Editing an antibody against a HEAT repeat protein

The surface this antibody Fv covers is a stretch of helices and their connecting loop on a HEAT repeat protein from Actinomycetota, where small and hydrophobic side chains lie among charged ones. The structures and binding effects described here, however plausible, are computed rather than measured.

The target sequence: MPDDIENLVRRLVGGDSTVAPELLDLAKTDNSPILLVAAALVAGAPGDLLTRATASAATTRDRQLVAIATAHLDGDEDRLDGFVRDHLAEHPDNVLVAWIAAQHIDPQR

The starting antibody: VH: EVQLVESGGGLVQPGGSLRLSCAASGFTAILDYVHWVRQAPGKGLEWVASILRYYEIISYADSVKGRFTISADTSKNTAYLQMNSLRAEDTAVYYCARAALFFLVVVDNEHNSIYWGQGTLVTVSS VL: DIQMTQSPSSLSASVGDRVTITCRASQSSSINVAWYQQKPGKAPKLLIYSTDILESGVPSRFSGSRSGTDFTLTISSLQPEDFATYYCQQFHRKSTFGQGTKVEIK

The two are predicted to dock like this:
Amino acid sequence: MPDDIENLVRRLVGGDSTVAPELLDLAKTDNSPILLVAAALVAGAPGDLLTRATASAATTRDRQLVAIATAHLDGDEDRLDGFVRDHLAEHPDNVLVAWIAAQHIDPQR
Amino acid sequence: EVQLVESGGGLVQPGGSLRLSCAASGFTAILDYVHWVRQAPGKGLEWVASILRYYEIISYADSVKGRFTISADTSKNTAYLQMNSLRAEDTAVYYCARAALFFLVVVDNEHNSIYWGQGTLVTVSS
Amino acid sequence: DIQMTQSPSSLSASVGDRVTITCRASQSSSINVAWYQQKPGKAPKLLIYSTDILESGVPSRFSGSRSGTDFTLTISSLQPEDFATYYCQQFHRKSTFGQGTKVEIK
Repeated sequence: MPDDIENLVRRLVGGDSTVAPELLDLAKTDNSPILLVAAALVAGAPGDLLTRATASAATTRDRQLVAIATAHLDGDEDRLDGFVRDHLAEHPDNVLVAWIAAQHIDPQR
Repeated sequence: EVQLVESGGGLVQPGGSLRLSCAASGFTAILDYVHWVRQAPGKGLEWVASILRYYEIISYADSVKGRFTISADTSKNTAYLQMNSLRAEDTAVYYCARAALFFLVVVDNEHNSIYWGQGTLVTVSS
Repeated sequence: DIQMTQSPSSLSASVGDRVTITCRASQSSSINVAWYQQKPGKAPKLLIYSTDILESGVPSRFSGSRSGTDFTLTISSLQPEDFATYYCQQFHRKSTFGQGTKVEIK
């Protein structure tokens, strides 16, 4: 359910690592792009999760989310920064994208 | 405890300028929006401007575009609204608000999604 | 730009009543709505964000929902402290507030 997935993602971003097994278990059968991206981030080695997320992404919001996750996991910091900026201009409350971005921001700024 | 304090309001003639400040303490998010929202006497809330500090993503209401400039100084944990070419219809209480997308280092479920200051009054009158 | 048309502009209700306030977005898109309560002389207080998520510390009698372009704030059992003005807000590139709904307790 979208509300359940959104709650798990907010808890993950909030530092509750105990949601990781639940996210991974849901991702076995649920093709929600945000769930699959969250599971890929938790796994650190996405396997087919991002491929499935790409296939199920029907909106610009979801396609951007997948592109951001891919750039992050590939270590492509130049593309990541541009993708995050473009996404947050349209979707300023996307906590998963903000969480990814925070991992690359210089804490001295 | 998070506190936001607006300052810089006052009485100014039409065509004049004012600079509002929003100083934050206890606010440690690395990704955050600063918003300016105003409320004319007896009227509703009107969004004025926003900045996502790190990426410098800025937007303005059409009513202020070209006259107002939002900015932030990370070293002082302070945001600004430079208001030029002021008009009588700009008379309002100006609130700053800060919405934390993600807190650096320590994140828990006890933080609020948005914090508001108490407002500063701007009066534009002859 | 997305405009939010809020209704009603005011209402009177008794303690214990169910109250609903509606905001209609001018465009159908992937937007979320926040709901605020404001009492005289005070800054707005966030009640609901992301359309239906209750802010920490807000009583469970408040809830948010969506049907198409219509967003609704519901107070399931009105209390004396709920006398206030309520605003919806969307944030999609630019932000807009609804015009406000003044709730008066009979």

Numbering is sequential along each chain. H: and L: mark the antibody's heavy and light chains, and unprefixed residues are the target's.

The first step changes H:leucine 31 to lysine, H:isoleucine 57 to methionine and L:phenylalanine 91 to methionine. H:Leu31 rests on Ala98 and Ile105, H:Ile57 on Arg85, Leu88 and Ala89, and L:Phe91 on Pro92. The result is likely a far poorer binder than the running best, our starting design. No reliable pose emerges. A charge against nonpolar residues could be costly, though the edits cannot be separated.

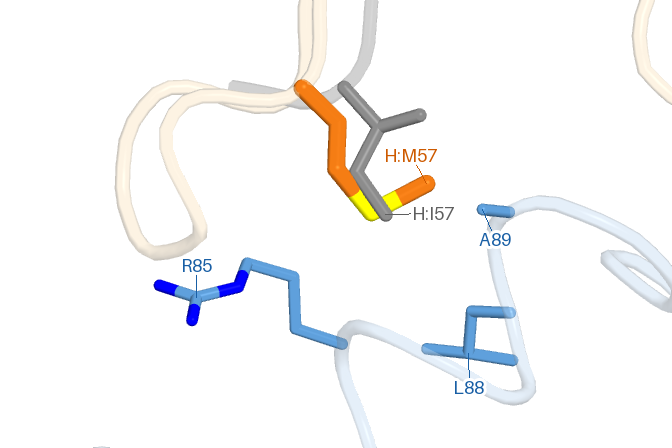
H:isoleucine 57 to methionine near Arg85, Leu88 and Ala89, with the old side chain gray, the new one orange and target residues blue. The close-ups each come from a single predicted structure, whose polar contacts are dashed; only those that persist from model to model count as bonds in the text.

Next come H:tyrosine 54 to phenylalanine, H:tyrosine 55 to asparagine and H:leucine 101 to valine. H:Tyr54 touches Ile105 and Arg109, and H:Leu101 touches Ala98. H:Tyr55 lies against Val84, Arg85 and Leu88, with a backbone hydrogen bond to Arg85. For predicted binding, these edits are strongly detrimental. The pose is uncertain, perhaps because smaller side chains leave hydrophobic surface uncovered.

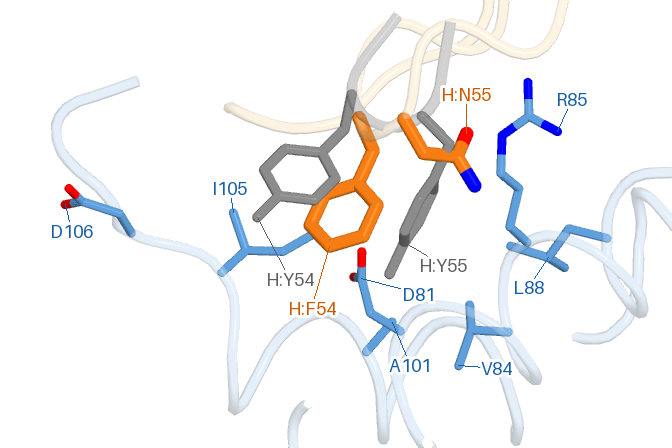
H:tyrosine 55 to asparagine and H:tyrosine 54 to phenylalanine, overlaid on the earlier pose near Asp81, Arg85, Leu88 and Ile105.

Step three combines H:isoleucine 30 to valine, H:tyrosine 55 to aspartate and L:histidine 92 to lysine. H:Tyr55 is well packed, whereas H:Ile30 only grazes Ala102 and L:His92 grazes Glu90. The bottom line is much poorer predicted binding. There is no dependable pose, but aspartate seems ill suited to covering Val84 and Leu88.

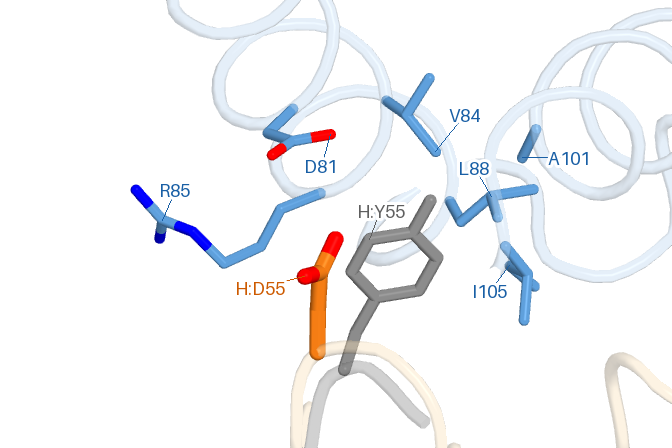
H:tyrosine 55 to aspartate near Asp81, Val84, Arg85 and Leu88.

Step four takes H:tyrosine 55 to serine and H:leucine 101 to glycine, replacing the side chains on the Val84 to Leu88 patch and on Ala98. Our model suggests that this greatly hinders recognition of the target. It cannot place the antibody confidently, plausibly because so much packing surface is gone.

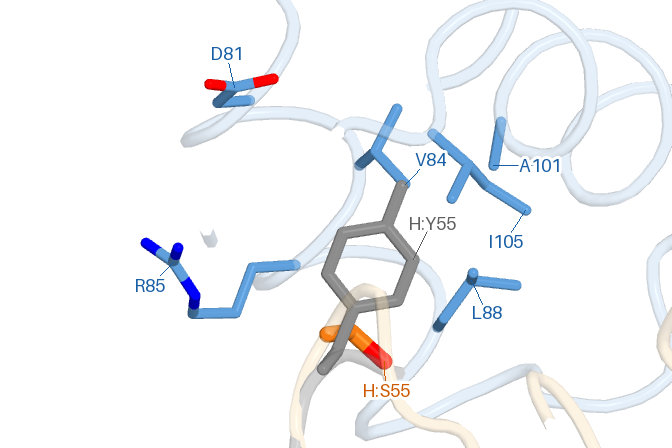
H:tyrosine 55 to serine near Val84, Arg85 and Leu88.

Step five joins H:tyrosine 55 to aspartate with H:isoleucine 57 to glutamate and L:isoleucine 53 to alanine. Both original heavy-chain residues touch Arg85 and Leu88, while L:Ile53 leans on Arg10. This is likely a much weaker binder than the running best. No firm pose appears. Acids might pair with Arg85, but that apparently cannot make up for lost nonpolar contact.

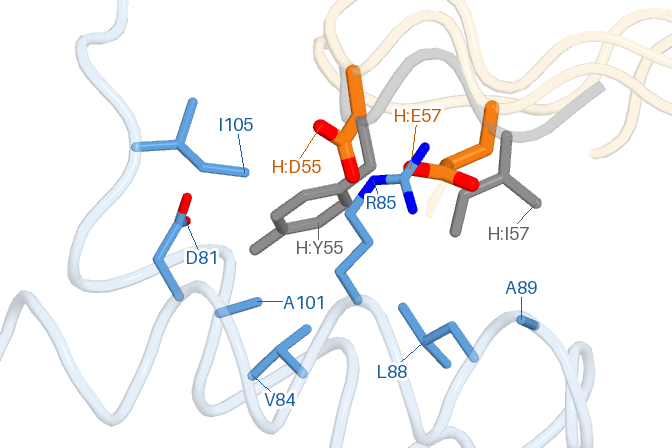
H:tyrosine 55 to aspartate and H:isoleucine 57 to glutamate, overlaid on the earlier pose near Arg85, Leu88 and Ala89.

In step six, H:tyrosine 55 to asparagine accompanies H:glutamate 56 to aspartate and H:valine 107 to threonine. Beside the tyrosine's patch, H:Glu56 just brushes Arg85; elsewhere, H:Val107 brushes Gly14. The predicted effect on binding is severely detrimental. The pose is unresolved, and with the other edits conservative and peripheral, suspicion falls on losing the ring.

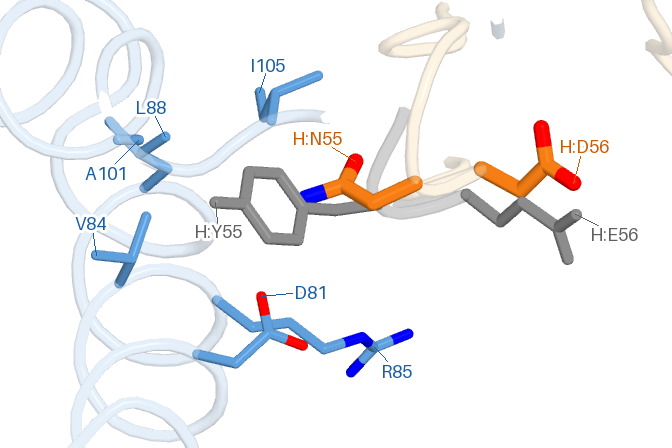
H:tyrosine 55 to asparagine and H:glutamate 56 to aspartate, overlaid on the earlier pose near Val84, Arg85 and Leu88.

Step seven changes H:tyrosine 33 to phenylalanine, at the contact with Pro92, and H:tyrosine 54 to serine, at Ile105 and Arg109. The upshot is poorer predicted binding, though by a smaller margin than before. The placement is again doubtful. Serine probably cannot cover Ile105, although the missing hydroxyl of H:Tyr33 may also matter.

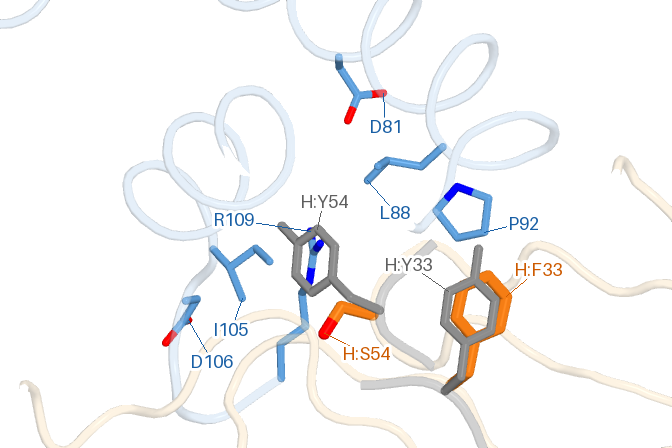
H:tyrosine 54 to serine and H:tyrosine 33 to phenylalanine near Pro92, Ile105 and Arg109.

Step eight brings H:tyrosine 55 to arginine, H:leucine 101 to glutamine and L:histidine 92 to glutamine. The old residues meet the patch around Arg85, Ala98 and, faintly, Glu90, respectively. Our model suggests that recognition suffers badly. It finds no convincing pose. Arginine is large, but presumably a poor substitute for a ring next to the positive Arg85.

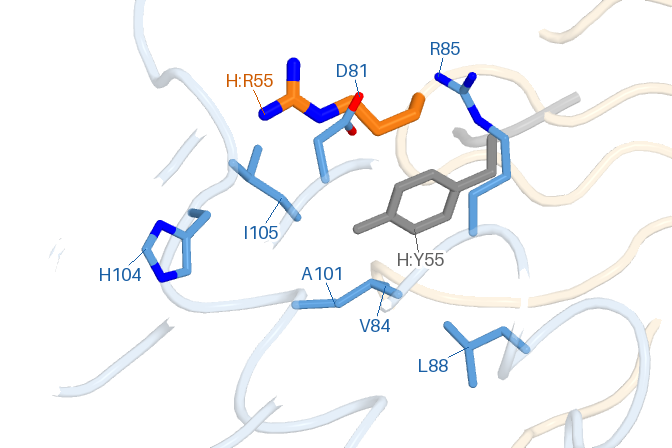
H:tyrosine 55 to arginine near Asp81, Val84, Arg85 and Leu88.

Step nine makes H:isoleucine 57 to valine, L:asparagine 32 to phenylalanine and L:histidine 92 to serine. H:Ile57 spans Arg85, Leu88 and Ala89, while L:Asn32 and L:His92 skim Asp93 and Glu90, respectively. This is likely a far better binder, and it becomes the running best.

H:Val57 keeps only Ala89 and L:Ser92 grazes Pro92, but L:Phe32 packs against Arg10, Asp93 and Val95. Elsewhere, H:Leu31 moves from Ala98 to Ala101 and Ala102, H:Tyr55 gains Asp81, H:Tyr33 leaves Pro92 and H:Tyr54 leaves Arg109. The new ring, covering a valine and an arginine's long side chain, is an attractive explanation, though nothing isolates it.

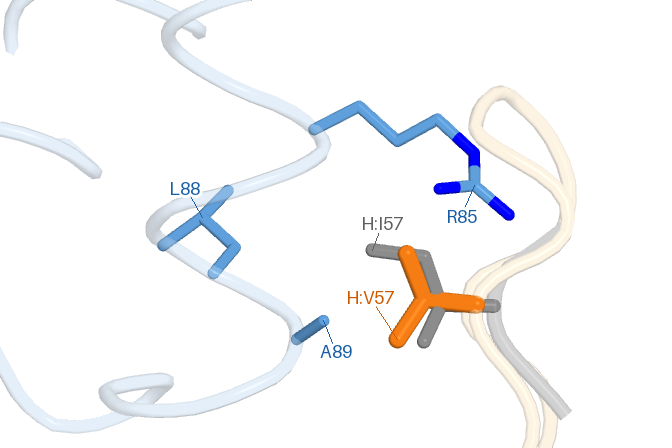
H:isoleucine 57 to valine near Arg85, Leu88 and Ala89.

Step ten tries H:tyrosine 55 to phenylalanine, L:isoleucine 31 to proline and L:phenylalanine 91 to tyrosine. H:Tyr55 now covers Asp81, Val84, Arg85 and Leu88, and both light-chain residues graze Asp93. For predicted binding, the combination is highly detrimental.

H:Phe55 keeps the backbone hydrogen bond but trades Leu88 for Ala101 and Ile105. L:Pro31 touches Glu6, L:Tyr91 makes no lasting contact, and L:Arg93 loses its packing on Glu90. The tyrosine hydroxyl may help seat the ring, or proline may distort its loop.

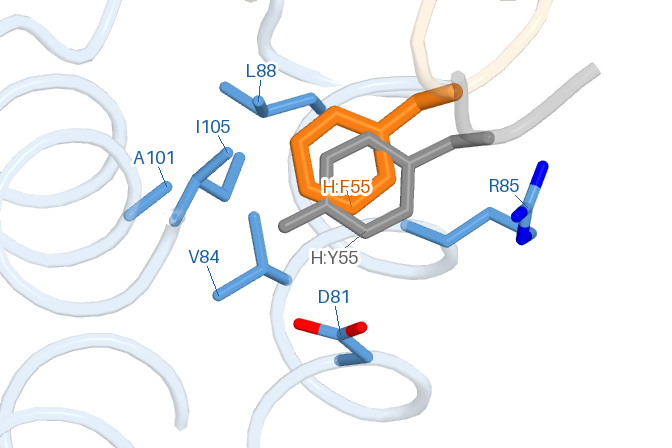
H:tyrosine 55 to phenylalanine near Asp81, Leu88, Ala101 and Ile105.

Step eleven combines H:tyrosine 54 to alanine, H:valine 107 to methionine and L:arginine 93 to isoleucine. H:Tyr54 sits on Ile105, H:Val107 brushes Gly14 and Arg109, and L:Arg93 forms a salt bridge with Glu90. The bottom line is far poorer predicted binding. No trustworthy pose remains, possibly because a ring and a charge pair disappear together.

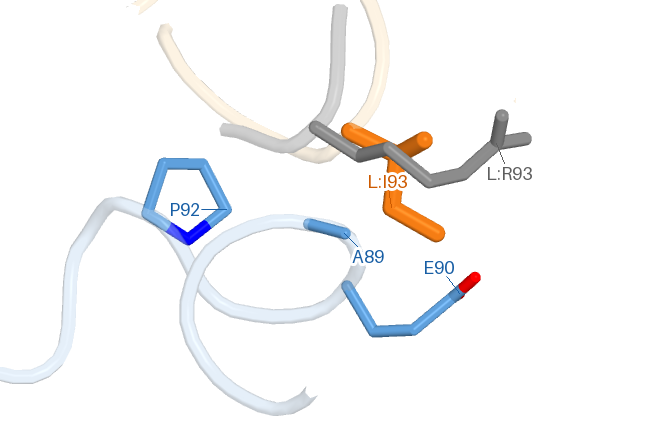
L:arginine 93 to isoleucine near Ala89, Glu90 and Pro92.

Step twelve changes H:phenylalanine 102 to leucine and H:valine 105 to leucine. The former residue contacts Ala98, Trp99 and Ala102, the latter Val95. Our model suggests that the pair enhances recognition, and both edits carry forward. H:Leu102 keeps the same partners, H:Leu105 adds Asp93, and H:Leu101 gains Leu88. Leucines may let this loop fit the helices more closely.

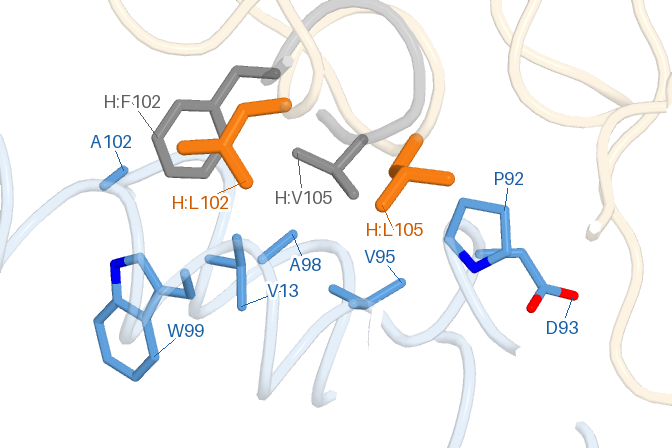
H:phenylalanine 102 to leucine and H:valine 105 to leucine near Asp93, Val95, Ala98, Trp99 and Ala102.

Step thirteen introduces H:valine 106 to leucine, H:histidine 111 to aspartate and L:serine 30 to aspartate. H:Val106 nestles among Arg10, Val13, Gly14 and Val95, H:His111 has no stable contact, and L:Ser30 hydrogen bonds to Arg61. The variant is likely on par with the running best, which stays.

H:Leu106 retains only Arg10, H:Asp111 stays clear of the target, and L:Asp30 sits near the like-charged Asp93. Contacts with Leu88 and Val95 and a hydrogen bond to Arg10 lapse elsewhere, but a new salt bridge from H:Asp108 to Arg109 may compensate.

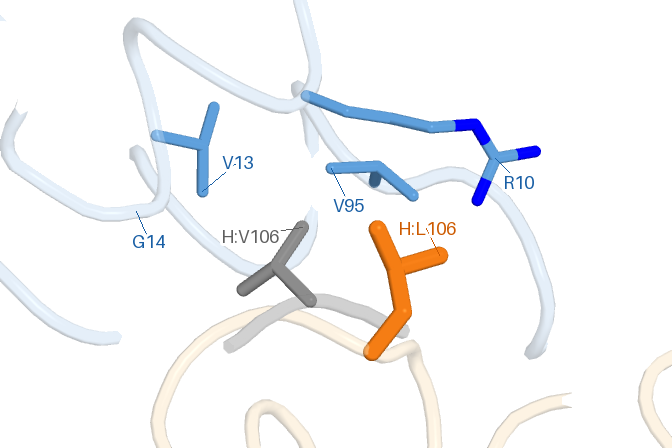
H:valine 106 to leucine near Arg10, Val13, Gly14 and Val95.

Step fourteen makes H:valine 34 to isoleucine, L:threonine 51 to alanine and L:arginine 93 to lysine. Of the old residues, only L:Arg93 steadily engages the target, at Glu90. For predicted binding, the set is beneficial, and it becomes the running best.

L:Lys93 preserves the salt bridge and adds packing on Pro92. L:Ile31 gains Pro92 and Asp93, and H:Tyr54 gains Asp81, while H:Leu102 loses Trp99 and Ala102, and H:Val106 loses Gly14. Lysine may fit the target loop better, but H:Ile34 and L:Ala51, still out of contact, could act indirectly.

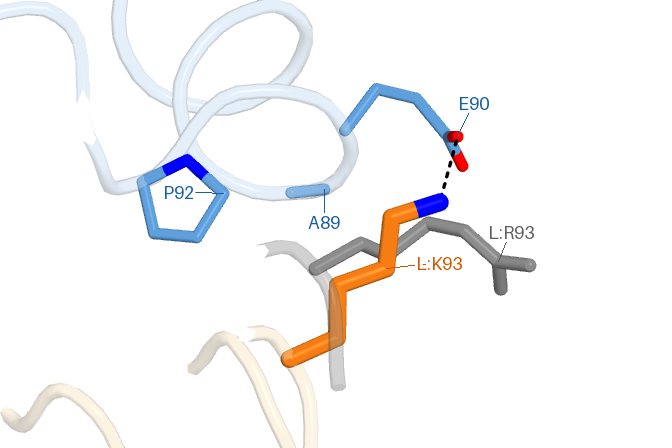
L:arginine 93 to lysine near Ala89, Glu90 and Pro92.

The best design overall carries the edits from steps nine, twelve and fourteen. It has a confidently modelled interface and is predicted to bind far better than the start.

Its sequence: VH: EVQLVESGGGLVQPGGSLRLSCAASGFTAILDYIHWVRQAPGKGLEWVASILRYYEVISYADSVKGRFTISADTSKNTAYLQMNSLRAEDTAVYYCARAALLFLLVVDNEHNSIYWGQGTLVTVSS VL: DIQMTQSPSSLSASVGDRVTITCRASQSSSIFVAWYQQKPGKAPKLLIYSADILESGVPSRFSGSRSGTDFTLTISSLQPEDFATYYCQQFSKKSTFGQGTKVEIK

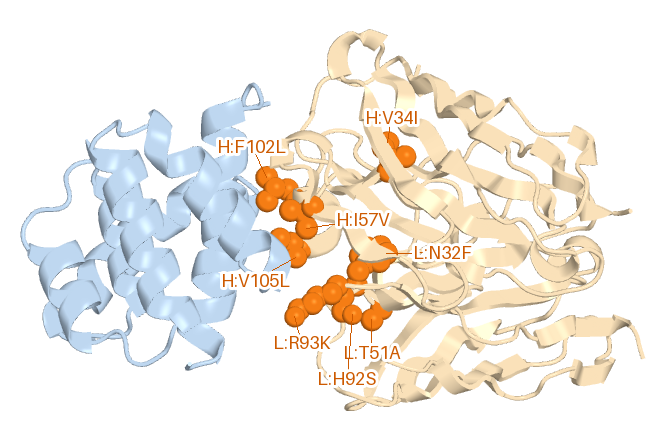
The final complex, with the target pale blue, the antibody pale orange and side chains that differ from the start as orange spheres.

The predictions favor hydrophobic coverage of this target's helices, with polar contacts alongside. H:Tyr55 covers Asp81, Val84, Arg85, Leu88 and Ala101, while H:Tyr54 packs on Ile105 and hydrogen bonds to Asp81. H:Ile30 and H:Leu31 also meet Ile105 and make backbone hydrogen bonds to Asp106. Leucines suit H:52, H:101, H:102 and H:105, across Leu88, Val95 and Ala98, and valine suffices at H:57 against Ala89. At the target loop, the predictions favor L:Ile31 on Pro92 and a positive residue at L:93 for Glu90. L:Phe32 arrives with the largest predicted gain, although it is not among the final model's main contacts.

Although the edits always come in groups, the predictions argue against replacing either heavy-chain tyrosine at 54 and 55, even with phenylalanine, shrinking H:Leu101 or making it polar, putting charge at H:31 or H:57, and removing the partner of Glu90.